A glutamate on one of the target's helices stands out at this site, because all three binding loops of the starting nanobody converge on it. Around it lie more helical surface and a few loop residues. The target is valyl-tRNA synthetase from Betaproteobacteria, possibly just one domain of it.

Target sequence: MNRAFLLAVTLAVSAPDVMAQEVSEGVKRACRSTADQTARTIAYAKRAKLDPASQVRKVADSWLEGVQTHMLLSASRADHLSEGELAALGYSYCVERRPTNVR

Starting nanobody: QVQLQESGGGLVQAGGSLRLSCAASGGLSGIKQVAWFRQAPGKAREFAAGIVLSIGSTDYEDSVKGRFTISRDNAKNTMYLQMNSLKPEDTAVYYCAALKVTPGSGGNYEHAKFYWGKGTQVTVSS

Predicted starting complex, target first:
Amino acid sequence: MNRAFLLAVTLAVSAPDVMAQEVSEGVKRACRSTADQTARTIAYAKRAKLDPASQVRKVADSWLEGVQTHMLLSASRADHLSEGELAALGYSYCVERRPTNVR
Amino acid sequence: QVQLQESGGGLVQAGGSLRLSCAASGGLSGIKQVAWFRQAPGKAREFAAGIVLSIGSTDYEDSVKGRFTISRDNAKNTMYLQMNSLKPEDTAVYYCAALKVTPGSGGNYEHAKFYWGKGTQVTVSS
């Protein structure tokens, strides 16, 4: 019937919603878990005056190990990153670098 | 550098809704992620929700998933946090954050810095 119905439907669908569907929940969970665990370990190592690289146990997946390596590098270059900041940085890197064929 | 200003906080009853805004200005090139963190009294500041800008991917802390929605308006350089079904445990100071990077060799971040707003109080009464 009316243009009001068409306009309402058009406004209900936005580009951000479509783009957000490109990353699976499995990828988000893997990235969040890896980033949070790694950031926690790096933060602990710094407080304990240990080498963070010696404390991070590498995962068997090359993509996620790459995330851990990047987080270690970032932490060495920016001494003032908090655990939460480092976790957010790692998550962003992780989802951006996901293999295109990861289910 | 990057300046972030939160607004929209306040007092709301449990079950209610609130929308936070974060306006960004300054040198915005190189921002890779925008996020909301929150800090409850006596607790550490914790991630609540975020957007990875290059791909539009959103992520949420488990305790807010399904109730909070992060979004952005690129034309206004503003991000939002829609908070529905609010609970007393959502009471916190909410901080807007932005991760700015300079890409390095091999796609690693050469310089990474977080910028923070001053925070906006959200109080959920029972």
């Amino acid at each position: 019937m009316n243009r009001a119905f068409l306009l309402a439907v058009t406004l209900a669908v936005s580009a951000p919603d479509v783009m957000a569907q490109e990353v699976s929940e499995g990828v988000k969970r893997a990235c969040r878990s890896t980033a949070d665990q790694t950031a926690r370990t790096i933060a602990y190592a710094k407080r304990a005056k240990l080498d963070p690289a010696s404390q991070v146990r590498k995962v068997a997946d090359s993509w996620l190990e790459g995330v851990q390596t990047h987080m270690l590098l970032s932490a060495s270059r920016a001494d003032h990153l908090s655990e939460g900041e480092l976790a957010a940085l790692g998550y962003s890197y992780c989802v951006e670098r996901r293999p295109t064929n990861v289910r | 550098q990057v300046q972030l200003q939160e607004s929209g906080g306040g007092l709301v009853q449990a079950g209610g809704s609130l929308r936070l805004s974060c306006a960004a200005s300054g040198g915005l090139s190189g921002i890779k992620q925008v996020a909301w963190f929150r800090q409850a009294p006596g607790k550490a500041r914790e991630f609540a929700a975020g957007i990875v800008l290059s791909i539009g991917s959103t992520d949420y802390e488990d305790s807010v998933k399904g109730r909070f929605t992060i979004s952005r308006d690129n034309a206004k350089n503003t991000m939002y946090l829609q908070m529905n079904s609010l609970k007393p445990e959502d009471t916190a100071v909410y901080y807007c954050a932005a991760l700015k990077v300079t890409p390095g060799s091999g796609g690693n971040y050469e310089h990474a810095k977080f910028y923070w707003g001053k925070g906006t109080q959200v109080t959920v009464s029972s």

Every structure and outcome here comes from prediction, and none has been confirmed by experiment. Residues are numbered sequentially along each chain, without an antibody numbering scheme. Each trial changes the binder and is compared with the baseline, the best design up to that point.

## Trial 1: Position 59

What does D59K, a charge reversal in CDR2, do to the starting design? The modelled interaction gets much weaker, and the change is dropped.

The binder's Asp59 forms a salt bridge with the target's Arg32 and rests against its Tyr91. With lysine, the nanobody has no reliable placement, so new contacts cannot be read. The likely cause is that a positive side chain now faces a positive arginine, turning attraction into repulsion.

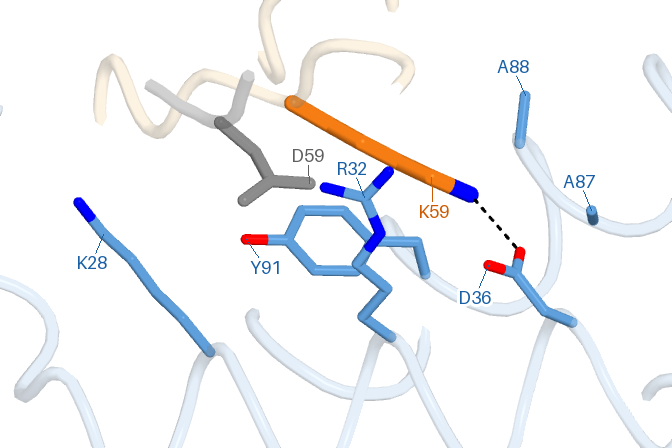
D59K near the target's Lys28, Arg32 and Tyr91, with the old side chain in gray, the new one in orange and target residues in blue. Dashes in these pictures mark polar contacts in a single prediction; a bond that most other predictions lack is treated as absent in the text.

## Trial 2: Positions 52 and 114

How does the binder fare with V52D/F114Y, which makes two hydrophobic side chains more polar? The pair greatly weakens the modelled interaction and is not kept.

Val52, in CDR2, nestles among the target's Tyr91, Ser92, Val95 and Glu96. Phe114, in CDR3, lies against the target's Leu81, Glu85 and Ala88. The variant yields no trustworthy complex. Aspartate could be burying a charge beside Glu96, and tyrosine's hydroxyl could be crowding a close fit, but this trial cannot separate the two.

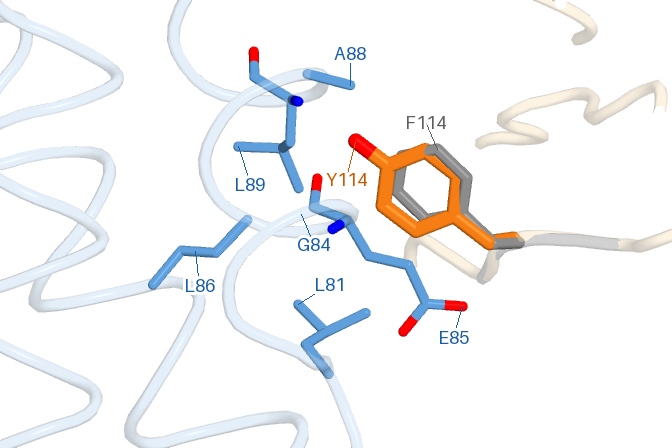
F114Y near the target's Leu81, Glu85, Ala88 and Leu89, with the variant laid onto the earlier design's pose.

## Trial 3: Position 56

What follows from G56D, which gives a CDR2 glycine an acidic side chain? The modelled interaction gets stronger, and this design becomes the baseline.

Gly56 only grazes the target's Met19 and Ala20, and Asp56 has no consistent partner on the target. The contacts do not explain the gain. An effect on loop shape or overall charge is possible.

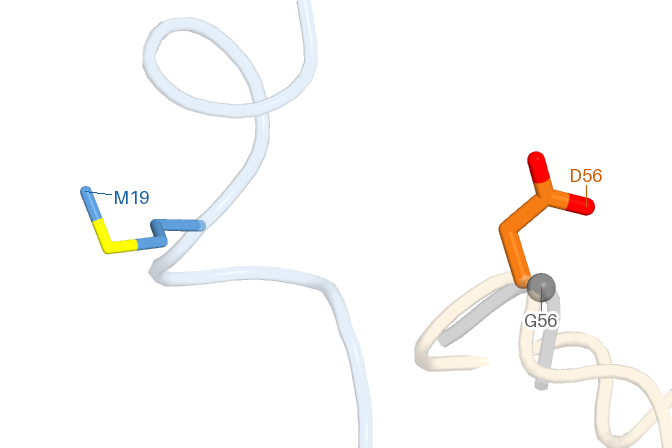
G56D with the target's Met19.

## Trial 4: Position 33

Does Q33S, a shorter polar residue in CDR1, make a difference? The modelled interaction stays about the same, so the baseline keeps glutamine.

Gln33 hydrogen-bonds to the backbone of the target's Ala88 and touches its Ser92. Serine makes a hydrogen bond to Ser92 instead. One polar contact appears to stand in for the other, which suggests that the bond to Ala88 is not essential.

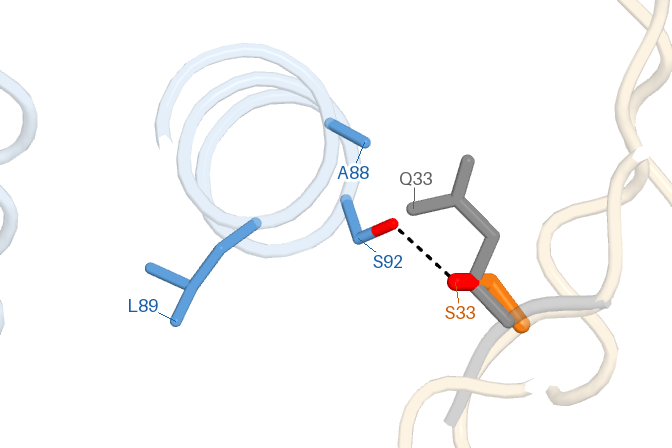
Q33S beside the target's Ala88, Leu89 and Ser92.

## Trial 5: Position 57

What happens when S57Y puts an aromatic ring into CDR2? The modelled interaction becomes far weaker, and serine stays.

The binder's Ser57 sits against Val23, in a loop of the target. Tyrosine could in principle cover more of that hydrophobic side chain, yet the prediction no longer settles on a binding arrangement. A plausible reading is that the space suits a small residue and cannot take a ring.

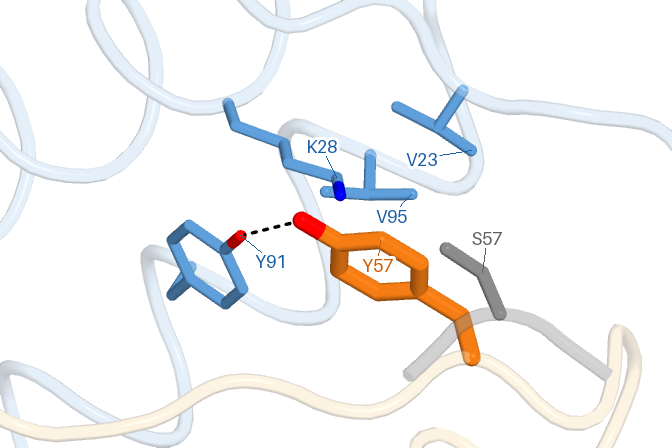
S57Y among the target's Val23, Lys28, Tyr91 and Val95.

## Trial 6: Position 114

What is the effect of F114D, which trades a ring for a short acid? A much weaker modelled interaction results, and the baseline stands.

In this baseline, Phe114 covers the target's Leu81, Glu85, Ala88 and Leu89, a largely nonpolar patch. With aspartate, the binder cannot be positioned with any certainty. The change probably costs twice, removing the broad face that covers the patch and bringing a negative charge close to Glu85.

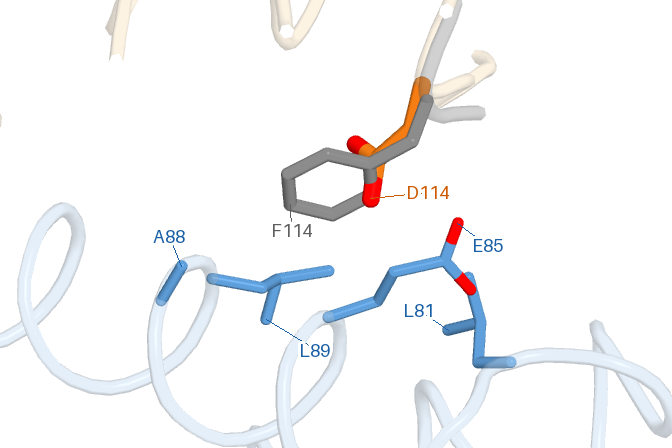
F114D near the target's Leu81, Glu85, Ala88 and Leu89, with the variant laid onto the earlier design's pose.

## Trial 7: Position 109

How does Y109F, the removal of a single hydroxyl in CDR3, turn out? It makes the modelled interaction weaker and is set aside.

In the starting design, Tyr109 lies against the target's His70, Leu89 and Tyr93, and its side chain hydrogen-bonds to the target's Glu96. In the current baseline, however, it only brushes the target's Arg77, and Phe109 holds no lasting contact. The hydroxyl may help in some arrangements of this loop, but these sparse contacts do not account for the loss.

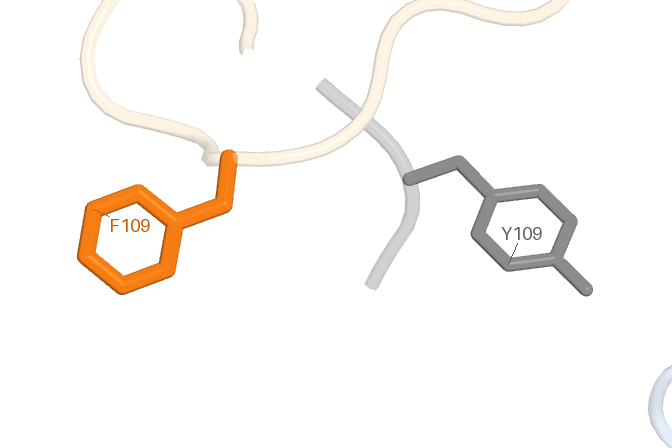
Y109F, with the old binder laid onto the new pose and no target residue close enough to be drawn.

## Trial 8: Positions 59 and 109

What comes of D59Q/Y109W, pairing a neutral amide with a larger ring? Together they leave the modelled interaction far weaker, and neither is carried forward.

The binder's Asp59 again starts out paired with the target's Arg32 and touching Tyr91, while Tyr109 skims the target's Arg77. No dependable structure of the complex emerges for the variant. Glutamine cannot form a salt bridge, so the result fits the idea from D59K that position 59 needs its negative charge. Tryptophan's bulk could also contribute.

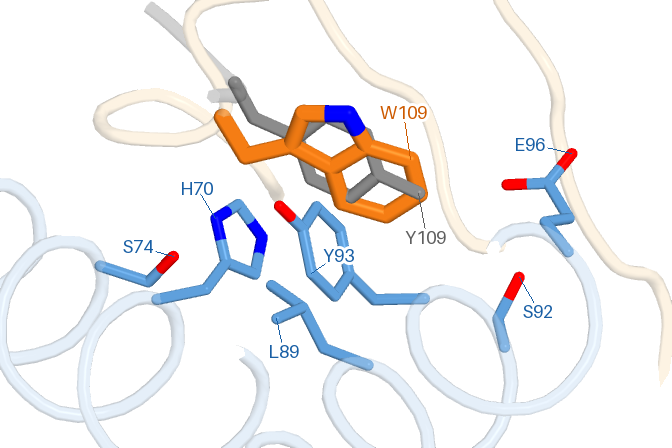
Y109W near the target's His70, Leu89, Tyr93 and Glu96, with the variant laid onto the earlier design's pose.

## Trial 9: Position 33

Where does Q33Y, an aromatic residue in CDR1, take the design? The modelled interaction strengthens, and Tyr33 joins Asp56 in the baseline.

Glutamine's hydrogen bond to the backbone of the target's Ala88 is given up. In its place, the tyrosine lies along the target's Ala88, Tyr91 and Ser92. Alanine and serine are small and leave room on a helix face for a flat ring, which here also reaches Tyr91. Since serine at position 33 made no real difference, broader surface contact seems to be worth more than a particular hydrogen bond.

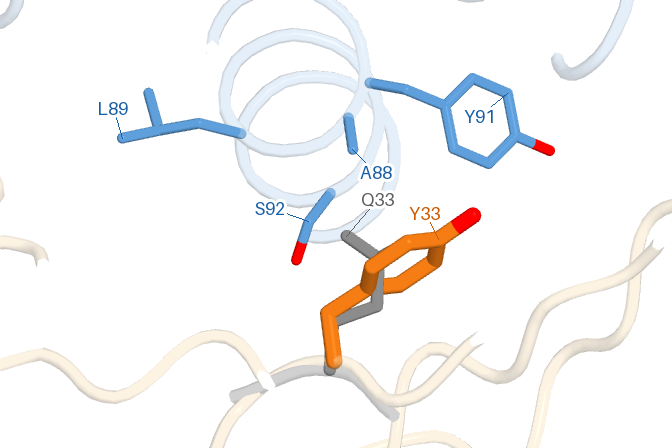
Q33Y beside the target's Ala88, Leu89, Tyr91 and Ser92.

## Trial 10: Positions 54 and 114

How does the design respond to S54D/F114E, which adds two acids? The modelled interaction weakens sharply, so the baseline is unchanged.

Before the change, the binder's Ser54 hydrogen-bonds to the target's Glu96, and Phe114 covers the patch around the target's Ala88. Afterwards the nanobody binds in a different pose. Asp54 touches the target's Val59 and bonds to the backbone of its Ala60, while Glu114 bonds to its Ser24.

In the original pose, each new acid would face a target glutamate, Glu96 or Glu85, so either could disfavor that arrangement. New hydrogen bonds in a displaced pose are not evidence of a better fit.

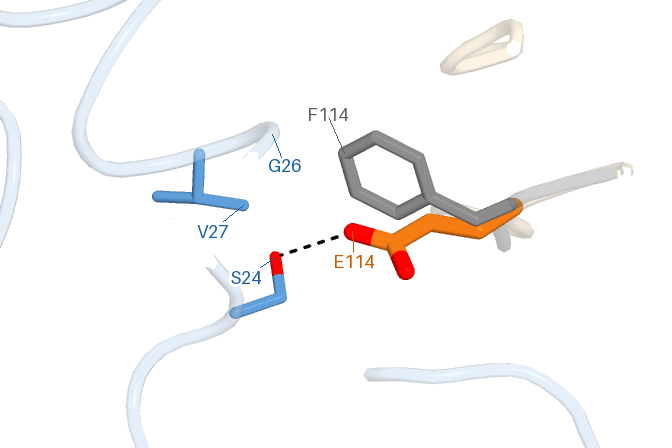
F114E near the target's Ser24, Gly26 and Val27, with the old binder laid onto the new pose.

## Trial 11: Position 114

What does F114Y do on its own? The modelled interaction is far weaker, and phenylalanine is retained.

Phe114 contacts the target's Leu81, Glu85, Ala88 and Leu89, whereas the tyrosine variant has no convincing docked position. The added hydroxyl may lack room, or may be buried without a partner. This change is enough to cause a large loss by itself, so trial 2 says little about V52D.

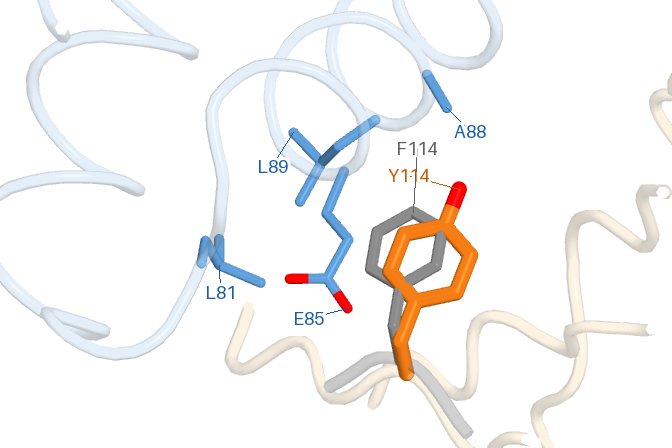
F114Y beside the target's Leu81, Glu85, Ala88 and Leu89.

## Trial 12: Positions 55 and 107

What is the result of I55V/G107D, which trims a CDR2 side chain and adds an acid to CDR3? The modelled interaction gets stronger, and both changes enter the baseline.

Ile55 leans on the target's Val95, while Val55 meets the target's Val23, so the contact stays hydrophobic with a different partner. Gly107 makes a backbone hydrogen bond to the target's Arg97. Asp107 loses it and comes only lightly against the target's His70, Tyr93 and Arg97.

An acid near arginine could be favorable, although no salt bridge appears. The smaller valine could also fit better. Neither change is tested alone, so the gain belongs to the pair.

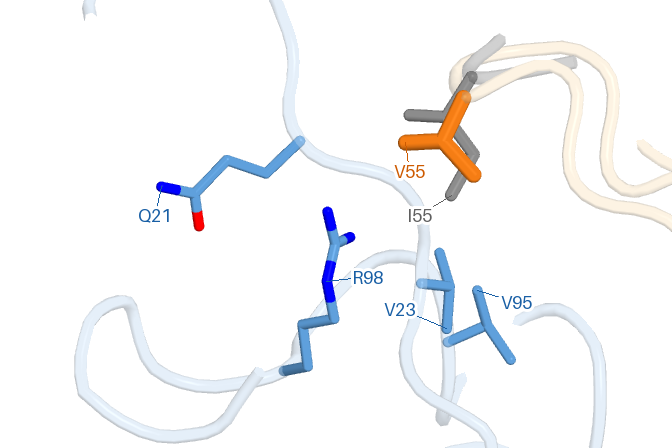
I55V near the target's Val23, Val95 and Arg98.

## Trial 13: Position 114

How does F114L, which keeps the side chain hydrophobic but removes the ring, compare? The modelled interaction again gets much weaker, and the change is discarded.

Phe114 now rests on the target's Glu85 and Ala88. Leucine touches Glu85 and makes a backbone hydrogen bond with it, but loses Ala88. The pose shifts, and the binder's Tyr109 gains contact with the target's Leu73, without making up the difference. Taken with the tyrosine and acid variants, this suggests that the patch needs the size and flat, nonpolar shape of phenylalanine.

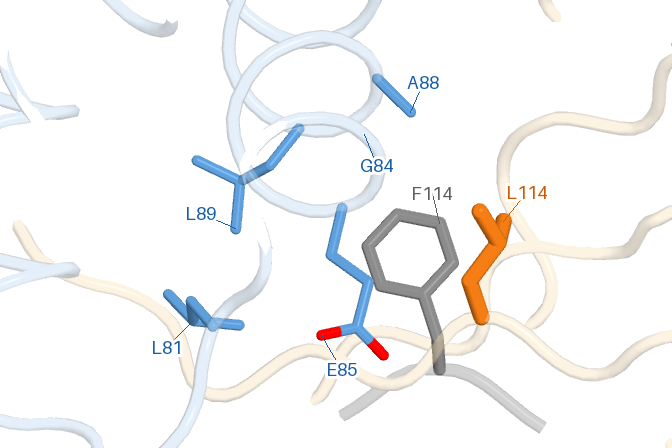
F114L beside the target's Leu81, Glu85, Ala88 and Leu89.

## Trial 14: Positions 55 and 113

What happens with V55T/K113Y, a hydroxyl in CDR2 and a ring in CDR3? The outcome is a weaker modelled interaction, and both are left behind.

Thr55 touches the target's Val23 just as Val55 does, and neither lysine nor tyrosine at the binder's position 113 engages the target consistently. Elsewhere, the framework's Lys65 loses a salt bridge with the target's Glu25. Threonine's polar group may suit a valine neighbor less well, but an indirect effect of K113Y is also possible.

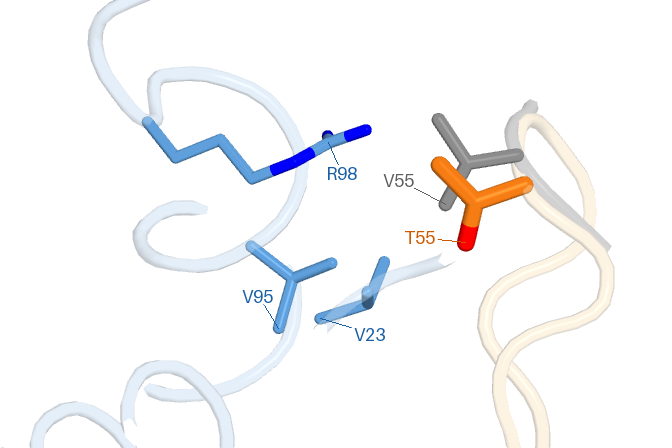
V55T near the target's Val23, Val95 and Arg98.

## Trial 15: Position 108

Does N108Q, which lengthens a CDR3 amide by one carbon, matter? The modelled interaction is essentially unchanged, and the baseline keeps asparagine.

Asn108 makes only glancing contact with the target's His70, Leu73 and Arg77, and Gln108 finds no regular partner. The binder's Val52 loses touch with the target's Ser92, and the salt bridge from Lys65 to the target's Glu25 disappears again. These contacts seem dispensable, which also makes that bridge a doubtful explanation for trial 14.

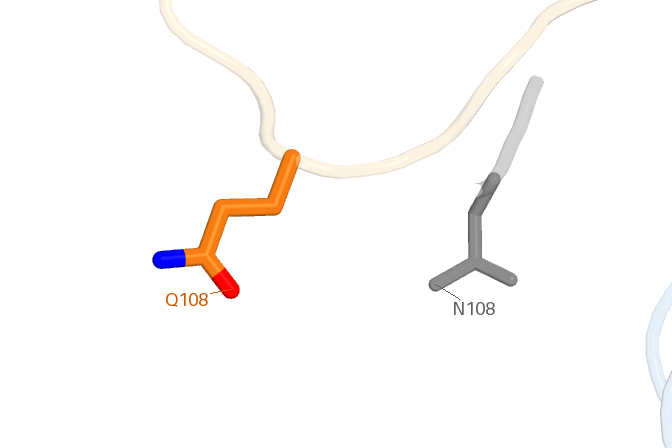
N108Q, with the old binder laid onto the new pose and no target residue near enough to be drawn.

## Trial 16: Positions 31 and 109

What does I31V/Y109G, shrinking one residue in CDR1 and another in CDR3, bring about? The modelled interaction gets weaker, and the baseline holds.

The binder's position 31 has no persistent target contact as either isoleucine or valine. Tyr109, in this baseline, lies against the target's His70 and Leu89 and makes a backbone hydrogen bond to its Arg77. Glycine merely skirts the target's His70, Leu73, Ser74 and Arg77. Losing the side chain and loosening the loop is a plausible cause, though I31V may share the responsibility.

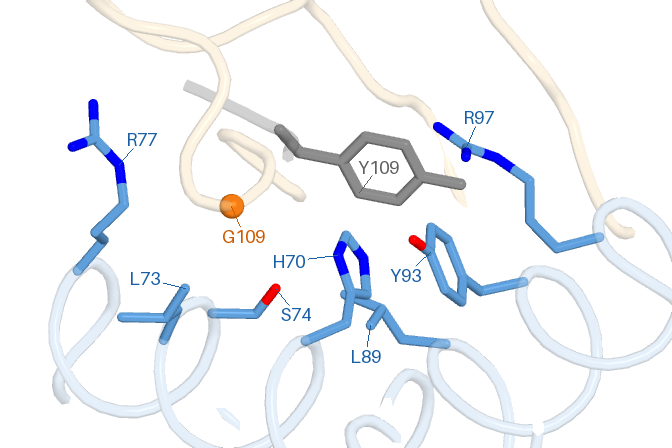
Y109G among the target's His70, Leu73, Arg77 and Leu89.

## What the target wants

The best design overall comes from trial 12 and carries Q33Y/I55V/G56D/G107D. Its modelled interaction is far stronger than that of the starting nanobody, and its interface is predicted with confidence.

Final sequence: QVQLQESGGGLVQAGGSLRLSCAASGGLSGIKYVAWFRQAPGKAREFAAGIVLSVDSTDYEDSVKGRFTISRDNAKNTMYLQMNSLKPEDTAVYYCAALKVTPGSGDNYEHAKFYWGKGTQVTVSS

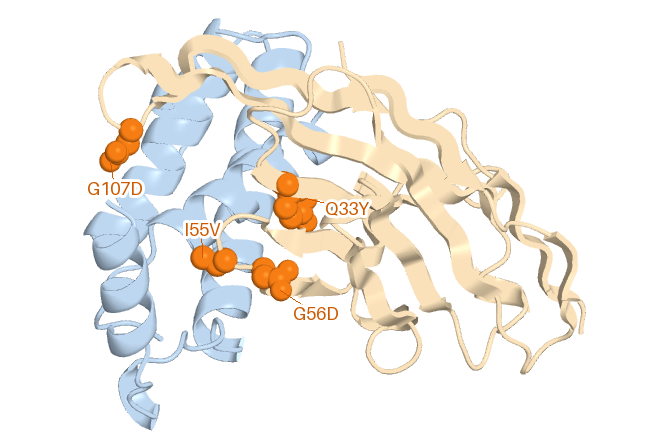
The whole final complex, with the target in pale blue, the binder in pale orange and the side chains that differ from the start as orange spheres.

The predictions favor a binder that covers the target's helix from Glu85 to Glu96 with closely fitting side chains. Phenylalanine at 114 is the best-supported requirement, and tyrosine at 33 adds a ring over the target's Ala88, Tyr91 and Ser92. Tyrosine is also preferred at 109, near the target's His70 and Leu89, although its contacts vary between models. The binder's Val52 and Leu99 supply further nonpolar contact, but neither is tested alone.

Around this core, the predictions favor complementary polar groups, above all an acid at 59 facing the target's Arg32. The final model also has the binder's Lys32 and Ser54 bonding to the target's Glu96, and Trp116 to its Glu85. Beside the target's Val23, small residues are favored, with serine at 57 and valine at 55. Asp56 helps for reasons the contacts do not show, and Asp107 is supported only together with Val55.

The predictions argue against removing the negative charge at 59, adding bulk at 57, placing acids opposite the target's glutamates, and replacing Phe114, even with residues as similar as tyrosine or leucine.